# Side-chain replacements in a minibinder for a Rhizobium TfoX/Sxy protein

The target was a TfoX/Sxy family DNA transformation protein from Rhizobium.

Target sequence: MPEPISALRNLGPKSEALLAEIGVNSVDDLRALGAVEAYAMLCFRFGKAISRNMLHAIAGALADRDWRQLTLEHKAELERMVEARLRRFESGPAVQD

Starting binder: MSERERRSLRRLKRALERIFREAGGNEVVLRYVLLMHSHAEVIRDKEIRKRMFRSLKKYIKKDIKKAKKAGDKKAVRLLKRLLRLAEVQER

Predicted structure:
């Protein structure tokens, strides 16, 4: 049976409700999408209401670590990847000629 | 991934691109277009992808109701197309 998002550390009912709105309802869904893509889609769905702490929380949850224990270097790398990903979303879906 | 599956995802992406162009800046429609396009691009496991599309249907239906109440007939039409695309992918 699918394990709920709220079973992961760092994530609770509020995070679970937000992730549900981007189609993520289980740990397997979140792992398949990955932290960077999941956070980018949350930003796209909800805009500035989504805190950067959510990115760290998801990344920590997938790594089975308290998000406050992620190194500054790791957090910075995640943020760079998200910025690149959000830039691609803002360009719109790819059009193949 | 099978060739049939690849063709199905290509058809989905092309349909999403057409809806993107028709949306005329409607943020709700654009958000679903980009969200569904991301699912098609990123999720490699077929069963996970099906579940994710299935779960989006209730949110699309909710936004169809909102668009109807607002009298936004274009948004209703485009959101209904998005709902049908999600239904195709969950099968």
């Amino acid at each position: 049976m699918p394990e709920p998002i709220s079973a992961l550390r760092n994530l609770g009912p509020k995070s679970e409700a937000l992730l549900a709105e981007i189609g993520v309802n289980s740990v397997d869904d979140l792992r398949a999408l990955g932290a960077v893509e999941a956070y980018a889609m949350l930003c796209f769905r909800f805009g500035k209401a989504i805190s950067r702490n959510m990115l760290h929380a998801i990344a920590g949850a997938l790594a089975d670590r308290d998000w406050r224990q992620l190194t500054l270097e790791h957090k910075a790398e995640l943020e760079r990847m998200v910025e690149a990903r959000l830039r691609r979303f803002e360009s719109g879906p790819a059009v193949q000629d | 991934m099978s060739e049939r599956e690849r063709r199905s995802l290509r058809r989905l992406k092309r349909a999403l691109e057409r809806i993107f162009r028709e949306a005329g800046g409607n943020e709700v429609v654009l958000r679903y277009v980009l969200l569904m396009h991301s699912h098609a691009e990123v999720i490699r496991d077929k069963e996970i992808r099906k579940r994710m599309f299935r779960s989006l249907k209730k949110y699309i239906k909710k936004d169809i109701k909102k668009a109807k109440k607002a009298g936004d007939k274009k948004a209703v039409r485009l959101l209904k197309r998005l709902l049908r695309l999600a239904e195709v992918q969950e099968r």

Every structure and binding outcome described here was predicted by computation rather than measured.

Round 1. Glu17→Leu and Asn26→Ser, made together in the starting binder, were predicted to be very harmful. Glu17, on helix 1, had rested against target Ala94, while Asn26, in a loop, had no regular partner on the target. The variant could not be placed reliably, so neither replacement could be singled out. The starting binder remained the running best.

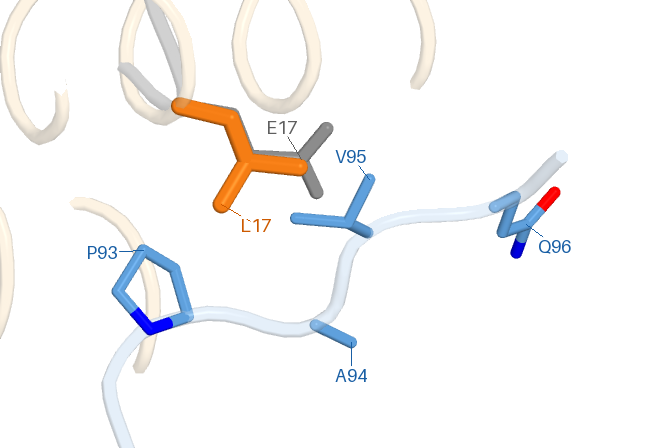
Binder Glu17→Leu, overlaid on the earlier pose, with the old side chain gray, the new one orange and target Pro93, Ala94, Val95 and Gln96 blue. Here and below, any dashes link polar atoms that lie close in one sampled model; a bond that most other predictions lack is treated as absent in the text.

Round 2. Arg31→Glu, on binder helix 2, was predicted to be severely harmful. The arginine had lain against target Phe44, close to the like charge of target Arg45. Reversing the charge might seem to offer a salt bridge, but no dependable complex emerged, which suggested that charge pairing alone did not govern this position.

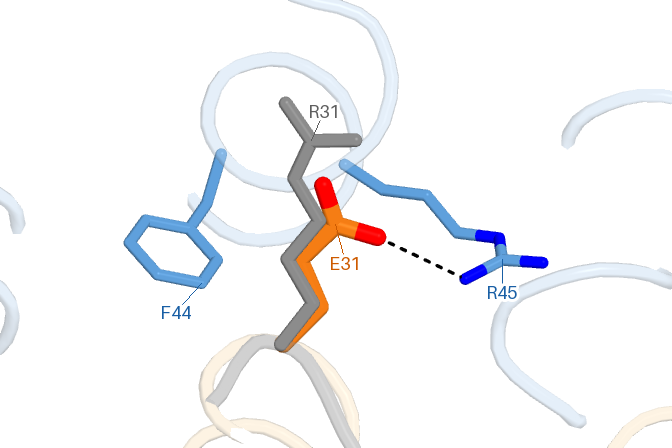
Binder Arg31→Glu beside target Phe44 and Arg45.

Round 3. On binder helix 3, Ser55→Asp was predicted to be harmful. Serine had hydrogen-bonded to target Asn25 and the backbone of target Gly23. Aspartate kept only the Asn25 bond and brought a negative charge near target Asp29, while binder Met52 lost touch with Gly23. A neutral hydrogen-bond donor probably suited this acidic neighborhood better.

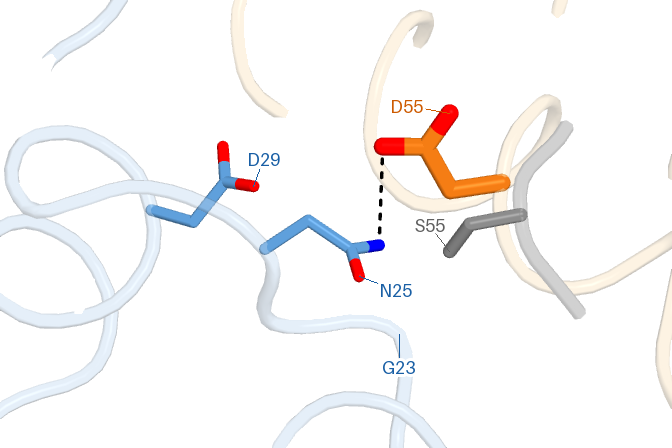
Binder Ser55→Asp with target Gly23, Asn25 and Asp29.

Round 4. The binder replacement Phe20→Trp was predicted to be harmless, leaving the design about level. Both rings lay on target Gly92 and Pro93, and binder Glu41 gained a salt bridge to target Arg88. The site apparently had room for a larger aromatic group without rewarding it, and phenylalanine stayed.

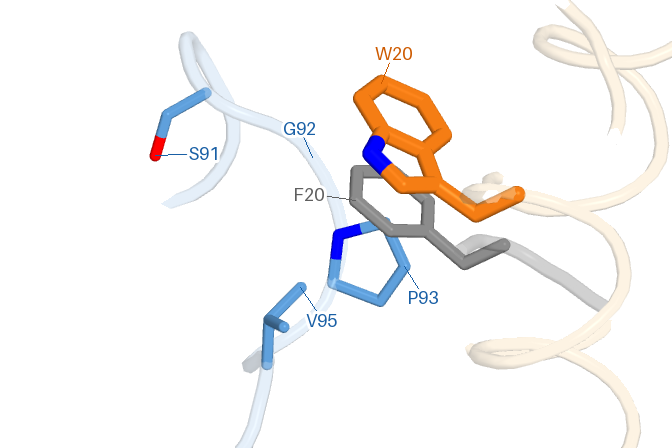
Binder Phe20→Trp near target Ser91, Gly92, Pro93 and Val95.

Round 5. Together, binder Leu34→His and Val42→Ala were predicted to be harmless, with no real change. Histidine preserved leucine's contacts with target Phe44 and Phe89 but gave up Gly92 and Pro93. Alanine still reached target Glu37 but fell short of Leu33, and binder Phe20 picked up target Ser91. The lost packing seemed dispensable in this combination, but the pair was not adopted.

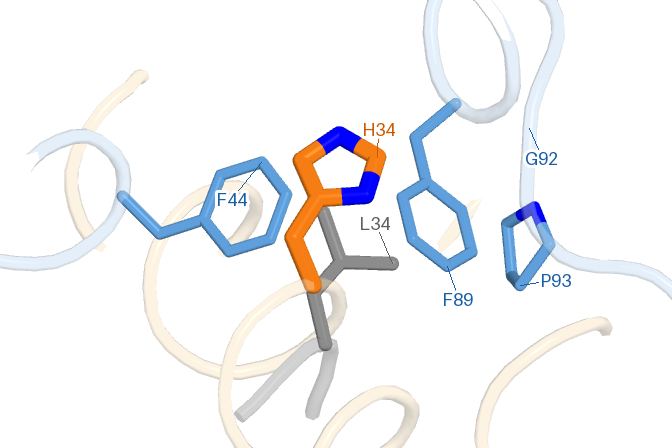
Binder Leu34→His among target Phe44, Phe89, Gly92 and Pro93.

Round 6. Pairing Phe20→Val with Tyr59→Ser in the binder was predicted to be harmful. Phe20 had covered target Gly92 and Pro93, and Tyr59, on helix 3, had covered target Ala20 and Glu21. The variant's position on the target was uncertain. Losing broad aromatic surfaces was a plausible cause, though their separate roles were untested.

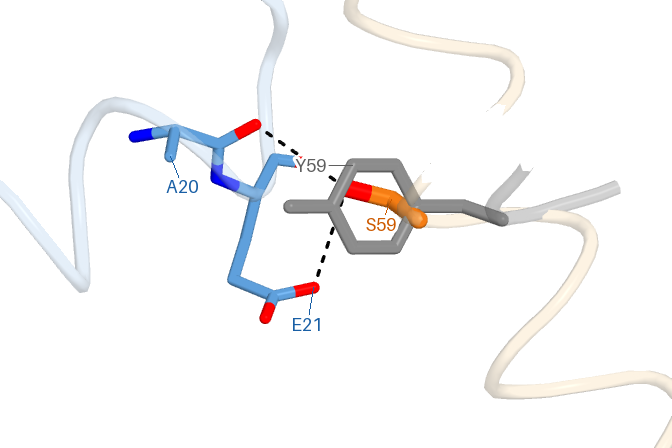
Binder Tyr59→Ser beside target Ala20 and Glu21.

Round 7. Binder Phe20→Tyr was predicted to be helpful, and the variant became the running best. Tyrosine retained the packing on target Gly92 and Pro93 while adding a hydroxyl. Binder Glu41 gained a salt bridge to target Arg88, and binder Ser38 lost its hydrogen bond to target Glu37. Tryptophan had produced the same bridge without benefit, so the contacts did not fully explain the gain.

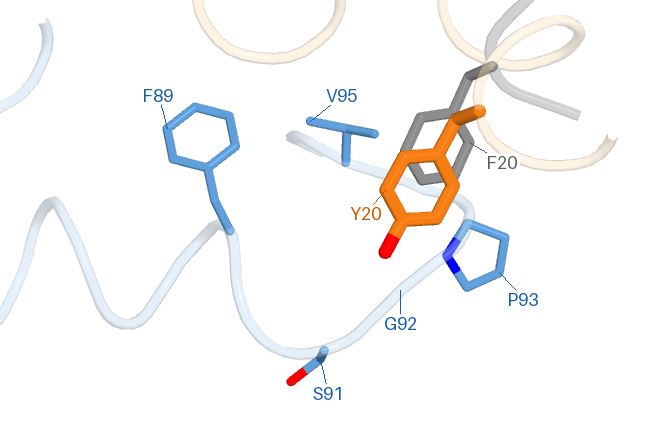
Binder Phe20→Tyr near target Phe89, Gly92 and Pro93.

Round 8. Met52→Ser and Tyr59→Lys, both on binder helix 3, were predicted to be very harmful. In the running best, Met52 touched target Gly23 and Leu33, and Tyr59 touched target Ala20 and Glu21. No reliable arrangement was found for the variant. Lost nonpolar packing may have outweighed any attraction between lysine and that glutamate.

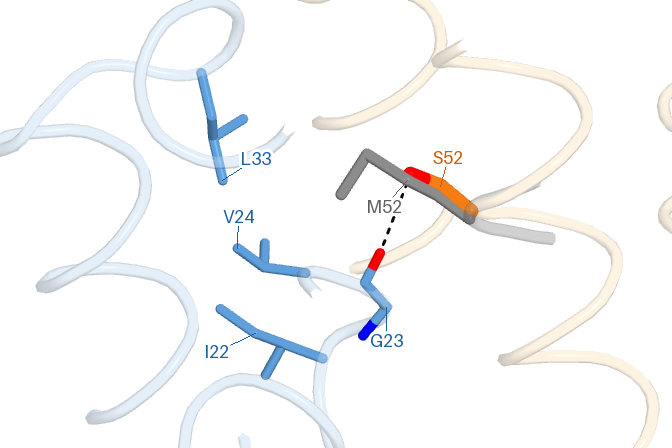
Binder Met52→Ser with target Ile22, Gly23, Val24 and Leu33.

Round 9. The binder pair Arg21→Glu and Leu56→Ala was predicted to be strongly harmful. Arg21 had made no consistent target contact, whereas Leu56 had nestled against target Ile22 and Gly23. Shortening the leucine could have left a gap, but the modelled complex was too uncertain to show this, and the charge reversal might also have mattered.

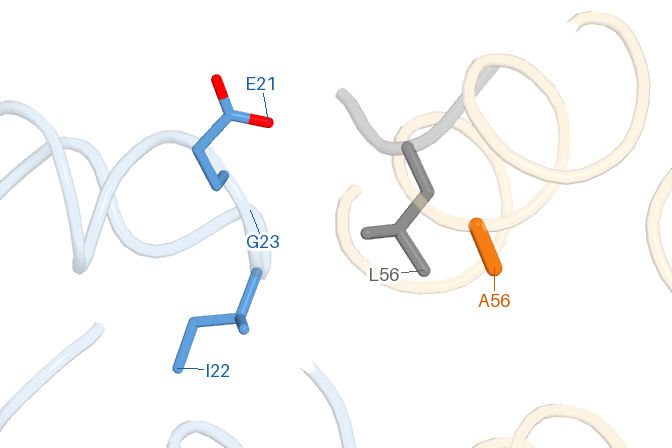
Binder Leu56→Ala beside target Glu21, Ile22 and Gly23.

Round 10. On binder helix 2, Arg31→Lys with His37→Gln was predicted to be harmful. Lysine kept the contacts with target Phe44 and Arg45, still setting a positive charge beside the latter. Position 37 moved from target Val95 to Pro93. Binder Ser38 switched its hydrogen bond from target Arg85 to Glu37, and binder Glu41 lost its bridge to target Arg88, so disturbed polar contacts may have contributed.

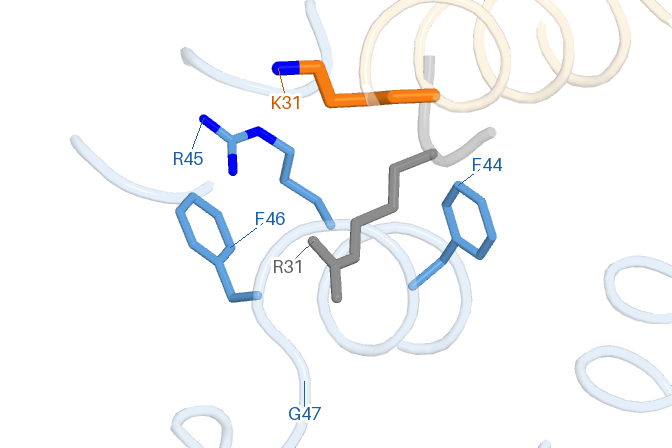
Binder Arg31→Lys near target Phe44, Arg45, Phe46 and Gly47.

Round 11. Combining binder Leu34→Met and Arg51→Leu was predicted to be harmful. Methionine held on to target Phe44 and Phe89 and added Pro93. Leucine, however, offered no lasting contact in place of Arg51's salt bridge to target Asp29. Bridges from binder Glu41 to target Arg88 and binder Asp63 to target Arg45 also disappeared, making lost charge pairing a likely explanation.

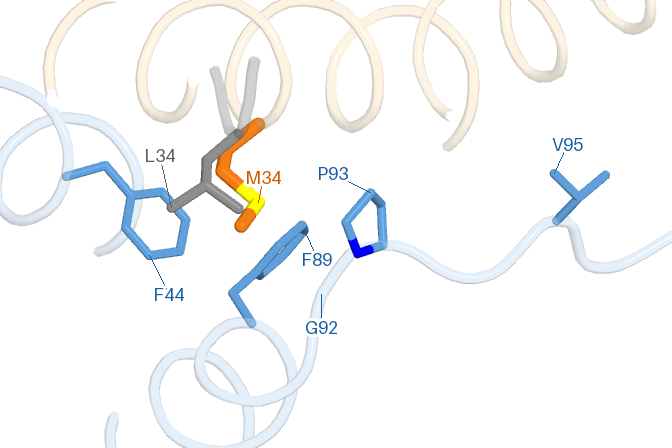
Binder Leu34→Met among target Phe44, Phe89 and Pro93.

Round 12. Binder Arg31→Met and Leu34→Lys were predicted to be helpful, and both entered the running best. Methionine left target Phe44 but lay along Arg45 without a like charge. Lysine maintained leucine's contacts with target Phe44 and Phe89, presumably through its hydrocarbon stem. Binder Ile48 and Met52 gained contacts with target Asp28 and Asp29, respectively, and binder Ser38 exchanged target Arg85 for Glu37 as its hydrogen-bond partner. Reduced repulsion was a plausible reason, although neither replacement was tested alone.

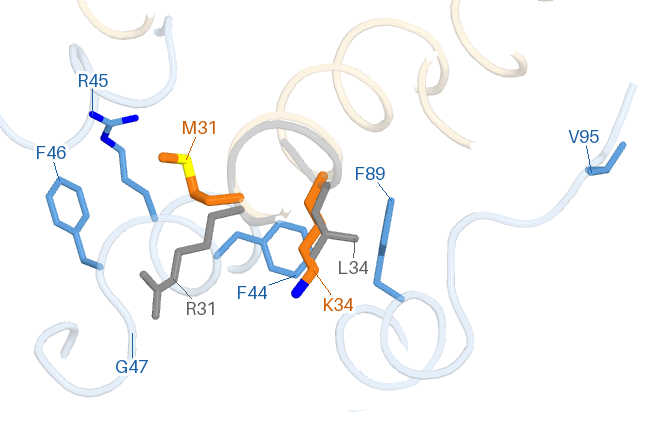
Binder Arg31→Met and Leu34→Lys with target Phe44, Arg45 and Phe89.

Round 13. Tyr20→Thr plus Tyr59→His in the binder was predicted to be very harmful. Threonine gave up target Gly92 and Pro93 and only grazed Ala94. Histidine stayed against target Glu21 and exchanged packing on Ala20 for a hydrogen bond to its backbone. Binder Tyr32 also lost its hydrogen bond to target Arg45. The new bond apparently could not offset these losses.

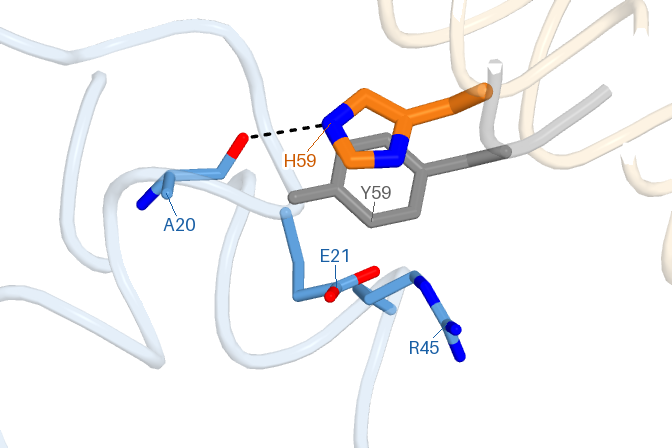
Binder Tyr59→His near target Ala20, Glu21 and Arg45.

Round 14. Alone, Leu35→Phe on binder helix 2 was predicted to be severely harmful. Leucine had fitted against target Ile22 and Met41. Phenylalanine kept Met41 but left Ile22 for target Phe44 and Arg45, while binder Tyr32, His37 and Met52 each lost a contact. The rigid ring was probably the wrong shape for this hydrophobic spot and unsettled its surroundings.

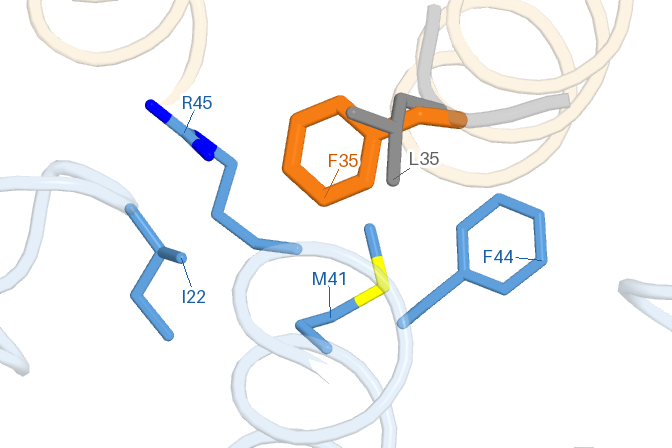
Binder Leu35→Phe, with the old binder overlaid on the new pose, beside target Ile22, Met41, Phe44 and Arg45.

Round 15. The binder replacements Glu17→Phe and Met31→Lys were predicted to be strongly harmful. Position 17 kept target Pro93 and traded Ala94 for Val95. Lysine added contact with target Phe44 but restored a positive charge beside Arg45. Binder Tyr32 lost its bond to that arginine, and binder Leu56 came away from target Ile22 and Gly23. Bulk, repulsion or both could have been responsible.

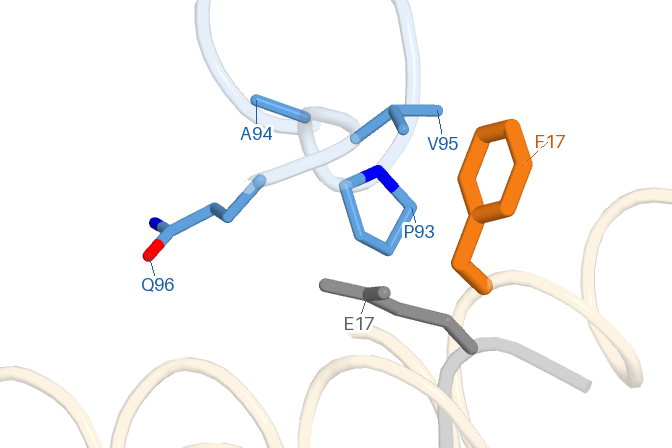
Binder Glu17→Phe with target Pro93, Ala94, Val95 and Gln96.

Round 16. Binder Glu17→Ala with Tyr32→His was predicted to be very helpful, giving a new running best. Glu17 had packed against target Pro93 and Ala94, whereas alanine merely brushed Pro93 and Val95. Histidine hardly reached target Arg45, tyrosine's hydrogen-bond partner. The gains lay elsewhere: binder Tyr20 and His37 hydrogen-bonded to the backbones of target Phe89 and Ala94, respectively, and binder Arg14 met target Val95. The smaller side chains may together have let this stretch of the target settle closer.

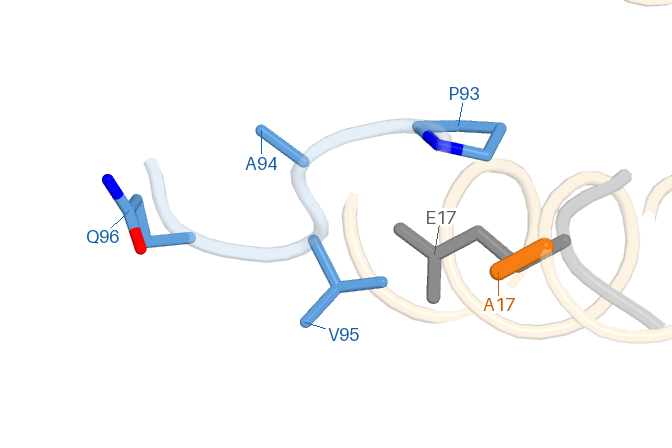
Binder Glu17→Ala beside target Pro93, Ala94, Val95 and Gln96.

Round 17. His32→Phe in the binder was predicted to be very harmful. Both rings made only glancing contact with target Arg45. Binder Met52 regained target Gly23, but binder Ser38 lost a hydrogen bond to target Arg88, and binder His39 left target Leu33. Direct contacts did not explain the drop, though histidine's smaller, polar ring may have mattered.

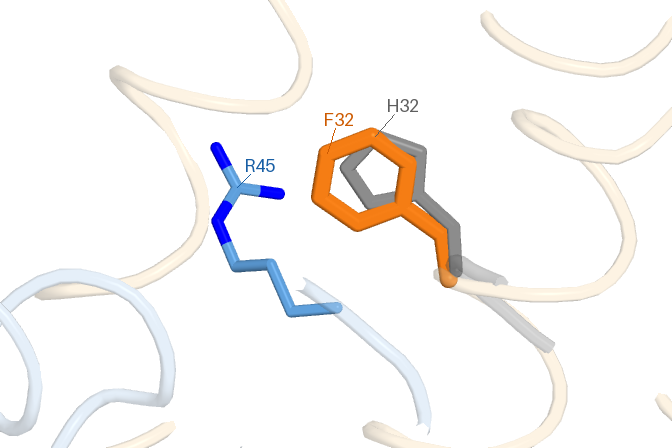
Binder His32→Phe near target Arg45.

Round 18. Made together, binder Tyr20→Phe and Met31→Lys were predicted to be harmful. Phenylalanine still covered target Gly92 and Pro93 but lacked the hydroxyl to bond with the backbone of target Phe89. Lysine touched target Arg45 as methionine had, but with a like charge. Either difference could have accounted for the result.

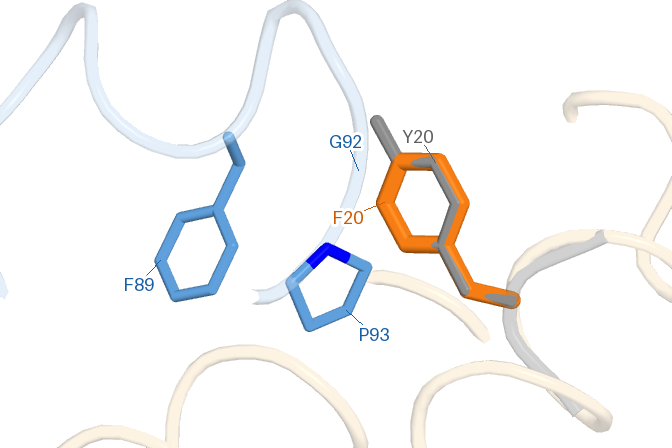
Binder Tyr20→Phe with target Phe89, Gly92 and Pro93.

The best design overall came from round 16 and carried Glu17→Ala, Phe20→Tyr, Arg31→Met, Tyr32→His and Leu34→Lys. It was predicted to be far better than the starting binder, with a confidently modelled interface.

Final binder: MSERERRSLRRLKRALARIYREAGGNEVVLMHVKLMHSHAEVIRDKEIRKRMFRSLKKYIKKDIKKAKKAGDKKAVRLLKRLLRLAEVQER

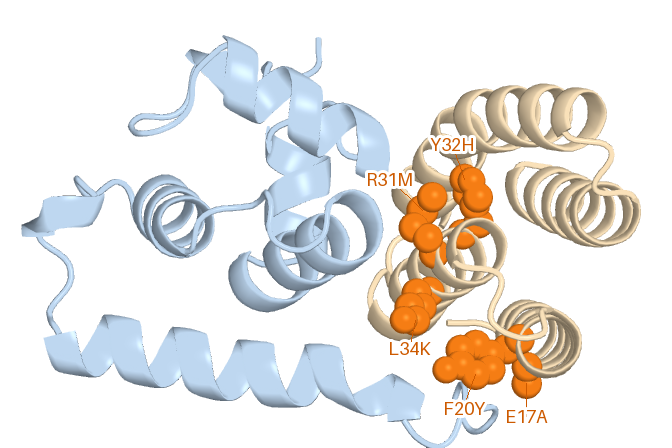
The whole final complex, with the target pale blue, the binder pale orange and the side chains that differ from the start as orange spheres.

Along the target's Phe89 to Asp97 stretch, the predictions favored an aromatic ring at binder position 20, preferably tyrosine, which could both cover target Gly92 and Pro93 and bond to the nearby backbone. A small residue at binder position 17 did well when paired with histidine at 32. In the best design, binder His37 also bonded to the target backbone, binder Glu41 paired with target Arg85 and Arg88, and binder Arg10 paired with target Asp97.

On binder helix 2, the predictions favored leucine at 35 against target Ile22 and Met41, and uncharged methionine at 31 beside target Arg45, together with lysine at 34 across target Phe44 and Phe89. On binder helix 3, they favored neutral, hydrogen-bonding Ser55. They also supported keeping Arg51 opposite target Asp29 and the packing of binder Met52, Leu56 and Tyr59, although that evidence came only from paired replacements.

The clearest binder choices to avoid, according to the predictions, were acidic residues at 31 or 55 and phenylalanine at 32 or 35. Lysine at 31, large hydrophobic residues at 17 and small residues at 20 also accompanied poorer predictions whenever they were tried, always alongside another replacement.